The target is a PIN domain-containing protein from Catellatospora: MNIHVVLDSSALAAYARLDSLAVGELITVVAENGGTVGVPAPVFADTYRVVDGDERKRLTRLLTDDLYTLILPMLADDLLDVAELSLRLPLPLAHAVTQTRRHGASLATFEPGTVRADLDDYDVLSLN

The starting binder is a 112-residue nanobody (VHH): EVQLVESGGGLVQAGGSLRLSCVASGIDIKYHYLAWYRQPPGNERDWVATIVGRNIMYADSVKGRFTVSRDNAKNTLYLQMNSLEPEDTATYYCWDLQNDIWGQGTLVTVSS

Computed backbone of the complex, before any changes:
């Protein structure tokens, strides 16, 4: 299973809140093109706690929708990279950056400036 | 204003090659999810290929014959089409997901 795109908290929150159709379209198009969108586990948890009950229902459907998205776990193999980044970045974003690098993916974000020091331009998919 | 302009279409014999261009303005293509689609005469628009970041994906019908590339300095997306078949006859469009913008299309006709 190829992870082509990883979501950060800004993207996942926009998906849950229906603030933009871009993330839903991205998930659909990536799946139609034979890829998968990765949702880092800490990003899921971070988003869940800040959205409301109806928005949480949208998020929880991602846990059962294994054809279009994959929840990316925090594993021992990633701990040092995540820990080092988390000295400067929020922990969910540190994990998302680590996963983006590990999979050779692009990070989908509404806040590309937050990762400029940590990802090359090609690794950032700016959602505006 | 975001615009995509395709060019390079034309008439070619089966087995031949063409290179299509999609010149973008109003966006920086290196940050964008971009795709080629085609619409055969009298049919629906079909996905051909996608480029996002370092990843390139192809429809099964074109794998091994078509190649996507981009030139960030020219803000241009390319589709190199080799070993063309009459079934490849279509109007080819480039598409930008983030703005939901299509080009006007360029016609490719492959004669038998």

The site has a hydrophobic middle, where target helix residues Leu26, Val29 and Val30 join Val5 and Leu125 from the strands. Around it lie the target's polar His4, Asn33 and Ser126, and an acidic stretch from Asp120 to Asp123. The nanobody meets this surface with all three CDRs and a few framework residues. Numbering is sequential along each chain and follows no antibody scheme.

Every structure and outcome here reflects a computed view of the interface, and none comes from a laboratory measurement.

## Gly53 to Val

Swapping CDR2 Gly53 to Val gives a large predicted loss against the starting baseline. Glycine only grazes target Ser106 and Tyr122, and with valine the complex cannot be modelled reliably. There may be no room for a side chain, or the loop may need glycine's backbone freedom.

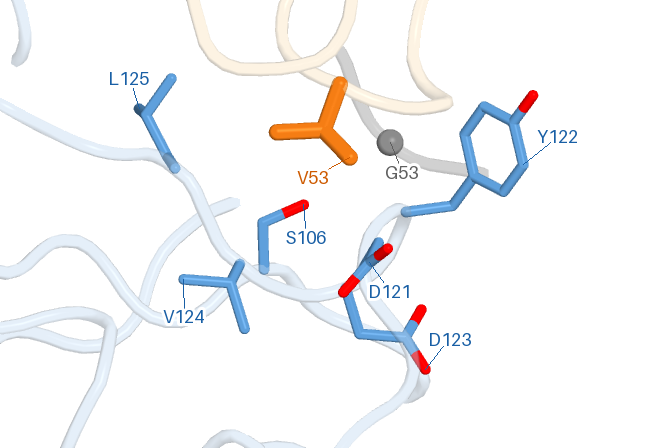
Gly53 to Val near target Ser106 and Tyr122, with the old residue in gray, the new one in orange and the target's residues in blue. Throughout, dashed lines are the polar contacts of just the one model drawn; only those that persist from model to model count as bonds in the text.

## Val52 to Leu

The CDR2 variant Val52 to Leu ranks worse than the baseline. Valine rests against target Leu125, while leucine yields no dependable placement of the binder. Both are hydrophobic, so the likely difficulty is leucine's longer reach or different branching.

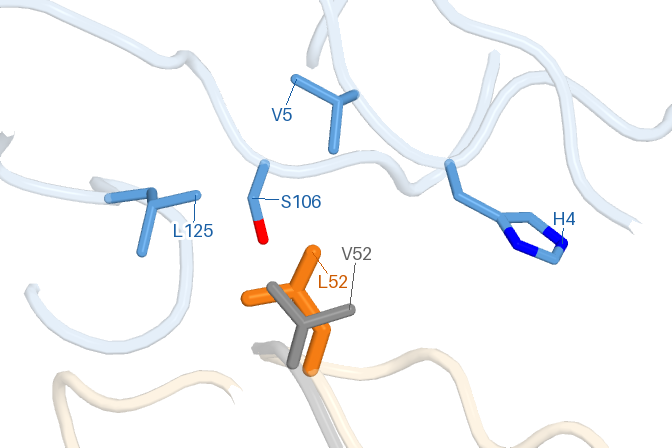
Val52 to Leu, with target His4, Val5, Ser106 and Leu125.

## Met57 to His

Met57 to His, also in CDR2, is predicted to impair binding severely. Methionine lies against target His4 and Asn33, and the variant has no trustworthy bound arrangement. A rigid, polar ring may be unable to follow the surface as the flexible methionine does.

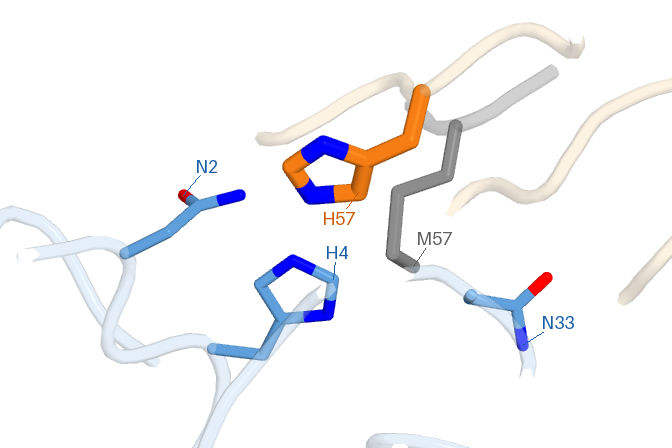
Met57 to His beside target Asn2, His4 and Asn33.

## Asn55 to Lys

With Asn55 to Lys in CDR2, the ranking is essentially unchanged, and the baseline keeps asparagine. Asn55 leans on target His4 and hydrogen bonds to the backbone of Gly104. Lysine still touches the target at His4, adds Ile3, and hydrogen bonds instead to Asn2 and the backbone of His103. One set of polar contacts appears to substitute for the other.

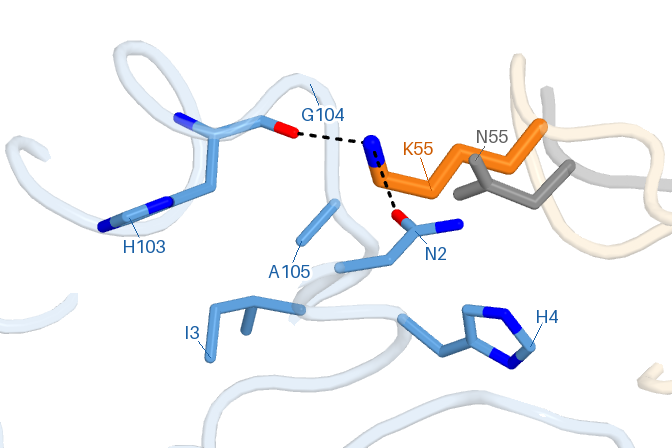
Asn55 to Lys among target Asn2, Ile3, His4, His103 and Gly104.

## Gln98 to Met

The variant with CDR3 Gln98 to Met is predicted to bind far worse. Glutamine hydrogen bonds to the backbone of target Ser126, and with methionine the binder's position becomes uncertain. Methionine has similar length but no amide, which suggests that the polar tip matters.

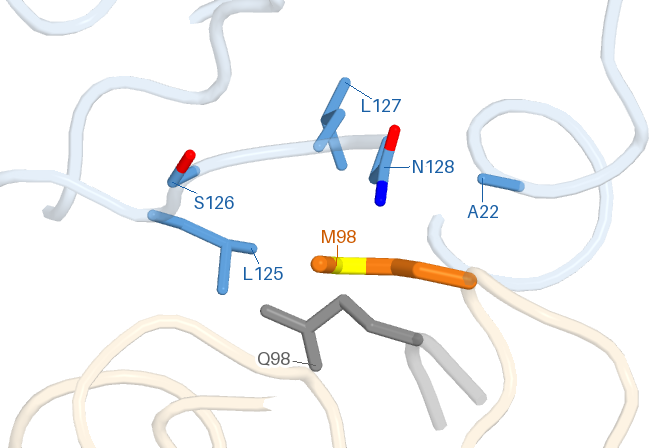
Gln98 to Met near target Ala22, Leu125 and Ser126.

## Arg54 to Met

Changing CDR2 Arg54 to Met brings a large predicted loss. Arginine forms salt bridges with target Asp120 and Asp123, which a neutral side chain cannot replace, and no convincing complex emerges. Charge pairing probably helps anchor the loop on the acidic stretch.

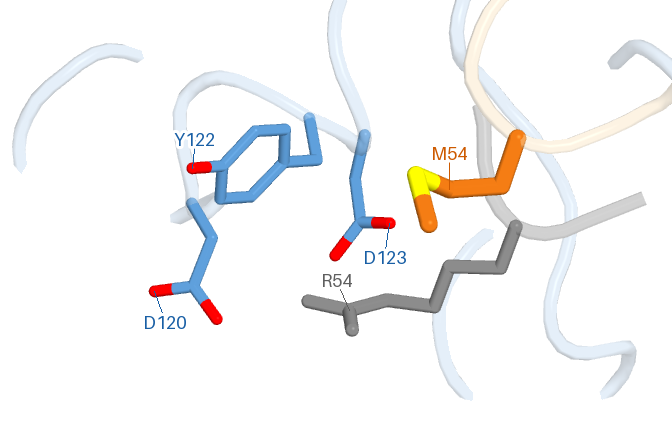
Arg54 to Met, with target Asp120, Tyr122 and Asp123.

## Tyr33 to Ser

In CDR1, Tyr33 to Ser ranks far worse. The binder's tyrosine covers target Leu26, Val29, Val30 and Leu125 and hydrogen bonds to target Asn33. The serine variant cannot be placed with confidence, plausibly because so small and polar a residue leaves the hydrophobic patch uncovered.

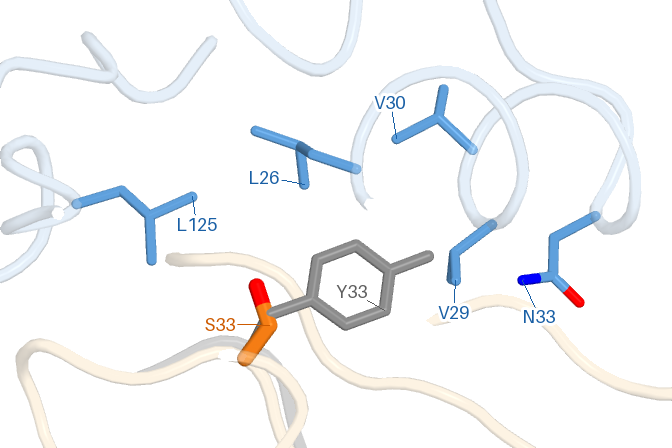
Binder Tyr33 to Ser facing target Leu26, Val29, Val30, Asn33 and Leu125.

## Met57 to Gln

Met57 to Gln is predicted to impair binding greatly. Methionine's packing against target His4 and Asn33 gives way to an unreliable model. Glutamine preserves much of the length and flexibility, so, taken with histidine, it points to a preference for methionine's nonpolar character even beside polar neighbours.

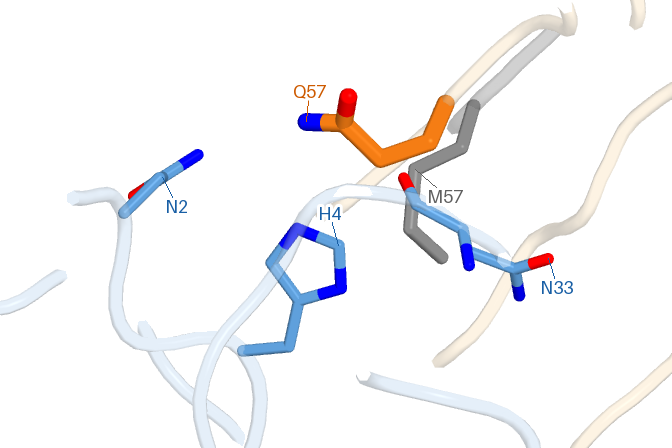
Met57 to Gln, with target Asn2, His4 and Asn33.

## Ile56 to Glu

Swapping CDR2 Ile56 to Glu gives a predicted gain, and this variant becomes the baseline. Neither residue makes a steady contact with the target. Elsewhere, binder Arg54 gains packing against target Asp123, and binder Leu97 against target Glu25. In the framework, Trp47 loses its hydrogen bond to target Asn33, and Arg70 its contact with target Tyr122.

These mixed shifts do not clearly explain the gain. Glutamate may suit a position facing away from the target, or subtly alter how the loop sits.

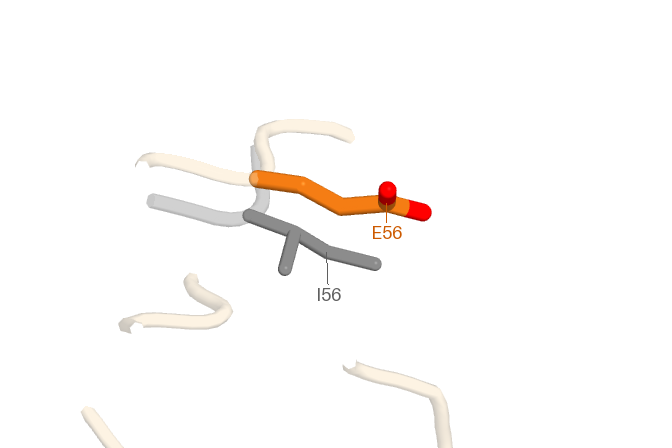
Ile56 to Glu, with no target residue close enough to be drawn.

## Asn55 to Ile

On the baseline carrying Glu56, Asn55 to Ile ranks far worse. Isoleucine's side chain cannot reproduce asparagine's hydrogen bond to the backbone of target Gly104, and the interface is no longer well defined. Since lysine is tolerated and finds other partners, this position seems to need a hydrogen bond donor more than a particular shape.

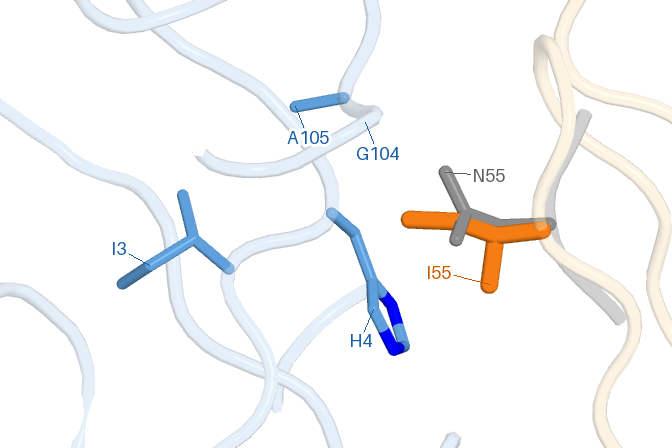
Asn55 to Ile near target Ile3, His4, Gly104 and Ala105.

## Leu97 to Gly

Leu97 to Gly in CDR3 produces a large predicted loss. Leucine lies along the target helix at Glu25, Leu26 and Val29, whereas the glycine variant has no secure placement. Removing the side chain takes away hydrophobic packing and may also loosen the loop.

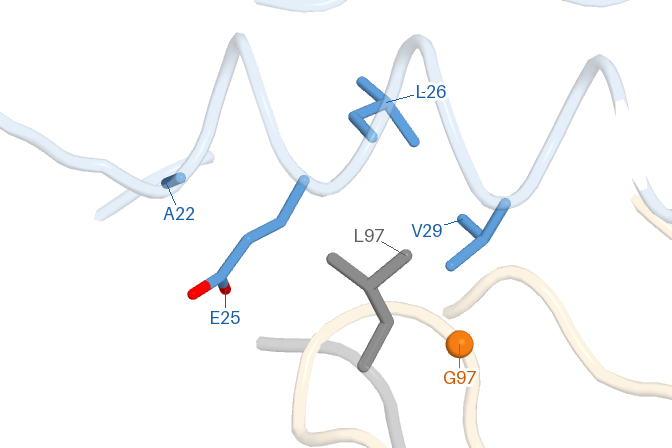
Leu97 to Gly alongside target Ala22, Glu25, Leu26 and Val29.

## Val52 to Ile

With Val52 to Ile, the nanobody is predicted to bind much worse. Isoleucine keeps valine's branching and adds just one carbon, yet the fit against target Leu125 gives way to an uncertain complex. Both larger side chains tried here rank below valine, suggesting a tight limit on space.

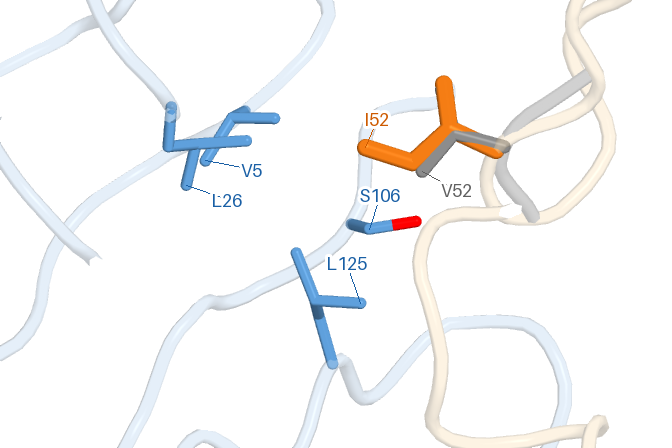
Val52 to Ile, with target Val5, Leu26, Ser106 and Leu125.

## Arg54 to Asn

The Arg54 to Asn variant ranks far worse. In this baseline, arginine pairs with target Asp120 and Asp123 and also presses against Tyr122 and Asp123. Asparagine, like methionine, leaves no credible bound model. Neither polarity nor a long chain seems sufficient, and the position probably needs positive charge with enough reach.

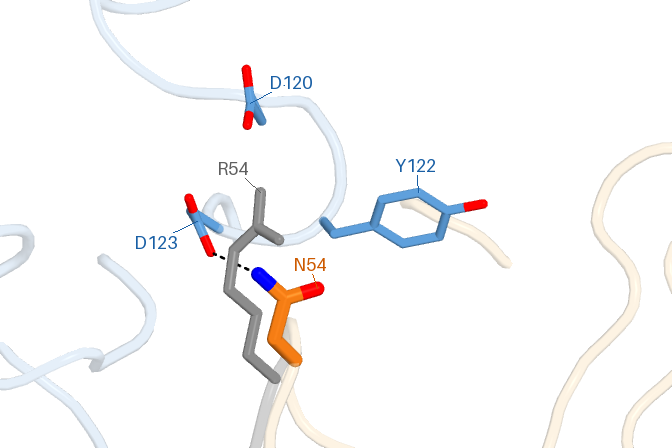
Arg54 to Asn beside target Asp120, Tyr122 and Asp123.

## Gln98 to Thr

Gln98 to Thr is predicted to impair binding sharply. Glutamine supplies a hydrogen bond to the backbone of target Ser126, while the threonine model is too uncertain to read. Threonine can form hydrogen bonds but may be too short for this one. Together with methionine, it suggests that length and polarity both count.

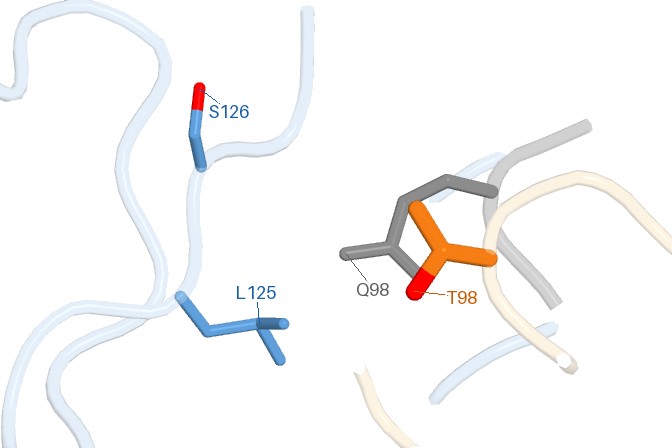
Gln98 to Thr, with target Leu125 and Ser126.

## Tyr33 to Trp

Swapping binder Tyr33 to Trp leads to a large predicted loss. Here tyrosine contacts target Leu26, Val29 and Val30 and hydrogen bonds to target Asn33. Tryptophan touches all of these and reaches target Val5 and Leu125, but loses the hydrogen bond. Binder Leu97 stops packing against target Glu25, and binder Asp100 is no longer near that like charge.

The bulky ring may displace CDR3 from the helix. Touching more of the target does not ensure a better fit.

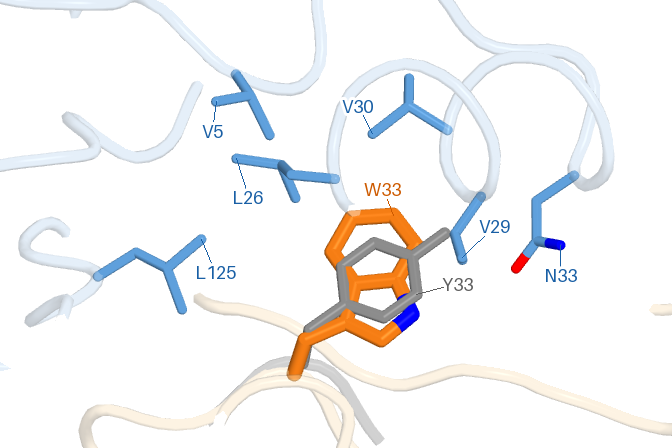
Binder Tyr33 to Trp among target Val5, Leu26, Val29, Val30, Asn33 and Leu125.

## Tyr31 to Gly

Tyr31 to Gly in CDR1 is predicted to improve binding, and it joins Glu56 in the baseline. Tyrosine hydrogen bonds to target Asp121 and rests against Asp121 and Ser126. Glycine only brushes those target residues, along with Val124 and Leu125. Meanwhile, binder Gln98 gains packing against target Leu125, and binder Leu97 loses contact with target Glu25.

The direct contacts do not account for the improvement. Removing the ring may let the binder's backbone settle more comfortably beside the target strand.

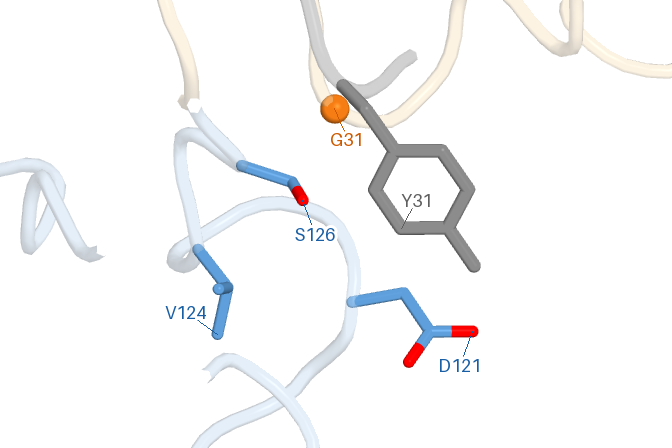
Tyr31 to Gly near target Asp121, Val124 and Ser126.

## Gly53 to Asp

Against the baseline with Gly31 and Glu56, Gly53 to Asp ranks far worse. Glycine's light touch on target Ser106 and Tyr122 is replaced by an unresolved interface. A negative charge near the acidic stretch may be unwelcome, but neutral valine also fares badly, so crowding or backbone strain is the simpler shared explanation.

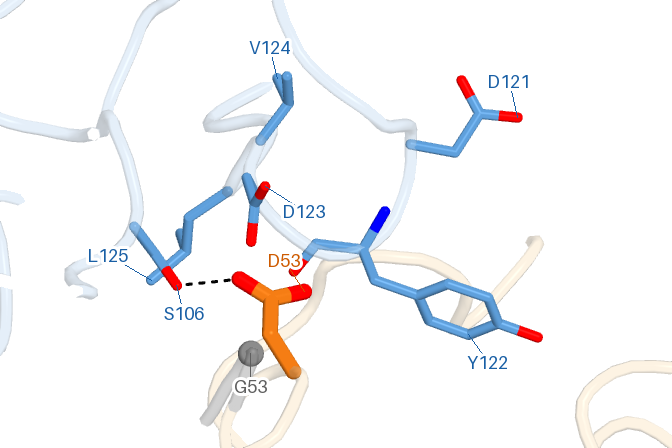
Gly53 to Asp, with target Ser106 and Asp121 through Leu125.

## Tyr33 to Leu

The variant with binder Tyr33 to Leu ranks better and becomes the baseline. Tyrosine packs against target Leu26, Val29 and Val30 and hydrogen bonds to target Asn33. Leucine gives up that bond and only skims the same hydrophobic residues and target Leu125. Around target Tyr122, binder Arg54 gains packing, binder Lys30 loses it, and binder Asn72 loses a hydrogen bond.

These contacts offer no clear reason for the gain, though the hydrogen bond to target Asn33 is evidently dispensable here. Alongside serine and tryptophan, both tried on earlier baselines, leucine suggests that a moderately sized hydrophobic residue shields the patch without crowding it.

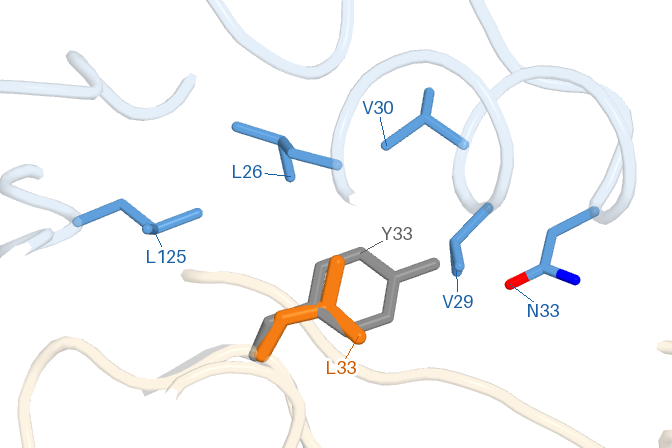
Binder Tyr33 to Leu facing target Leu26, Val29, Val30, Asn33 and Leu125.

## The resulting design

The best design overall carries Ile56 to Glu, Tyr31 to Gly and Tyr33 to Leu: EVQLVESGGGLVQAGGSLRLSCVASGIDIKGHLLAWYRQPPGNERDWVATIVGRNEMYADSVKGRFTVSRDNAKNTLYLQMNSLEPEDTATYYCWDLQNDIWGQGTLVTVSS

It ranks far better than the starting nanobody, and its interface is predicted with confidence.

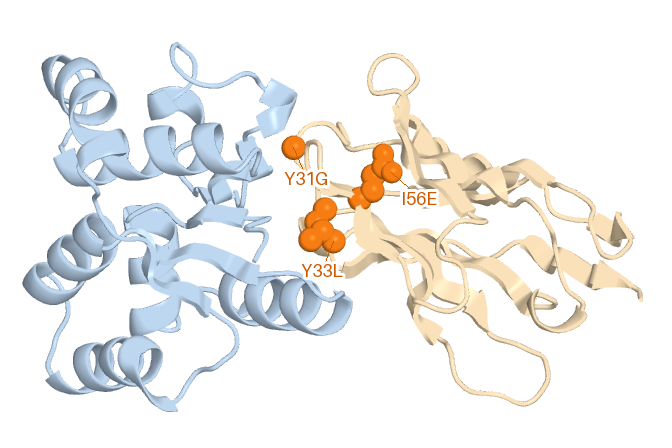
The whole final complex, with the target in pale blue, the binder in pale orange and the side chains that differ from the start as orange spheres.

## What the target wants

At the target's acidic stretch, the predictions favor long, positive side chains. Binder Arg54 pairs with target Asp120 and Asp123, and binder Lys30, which is never varied, pairs with target Asp121. They also favor hydrogen bonds to the target's backbone: binder Gln98 and the main chain of Gly31 engage target Ser126, while binder Asn55 engages target Gly104. Lysine serves about equally well at position 55.

For packing, the predictions favor nonpolar side chains of closely matched size. On the binder, that means Val52 against target Leu125, Leu97 against target Leu26 and Val29, Met57 against target His4 and Asn33, and Leu33 lying lightly over the hydrophobic middle. Glycine is preferred at binder positions 31 and 53, and glutamate over isoleucine at 56, despite its lack of a steady target contact.

The swaps to avoid, by these predictions, are those that enlarge binder positions 52 or 53, neutralize 54, make 55 hydrophobic or 57 polar, strip the side chain from 97, or remove the amide at 98. At position 33, both small, polar serine and bulky tryptophan are disfavored.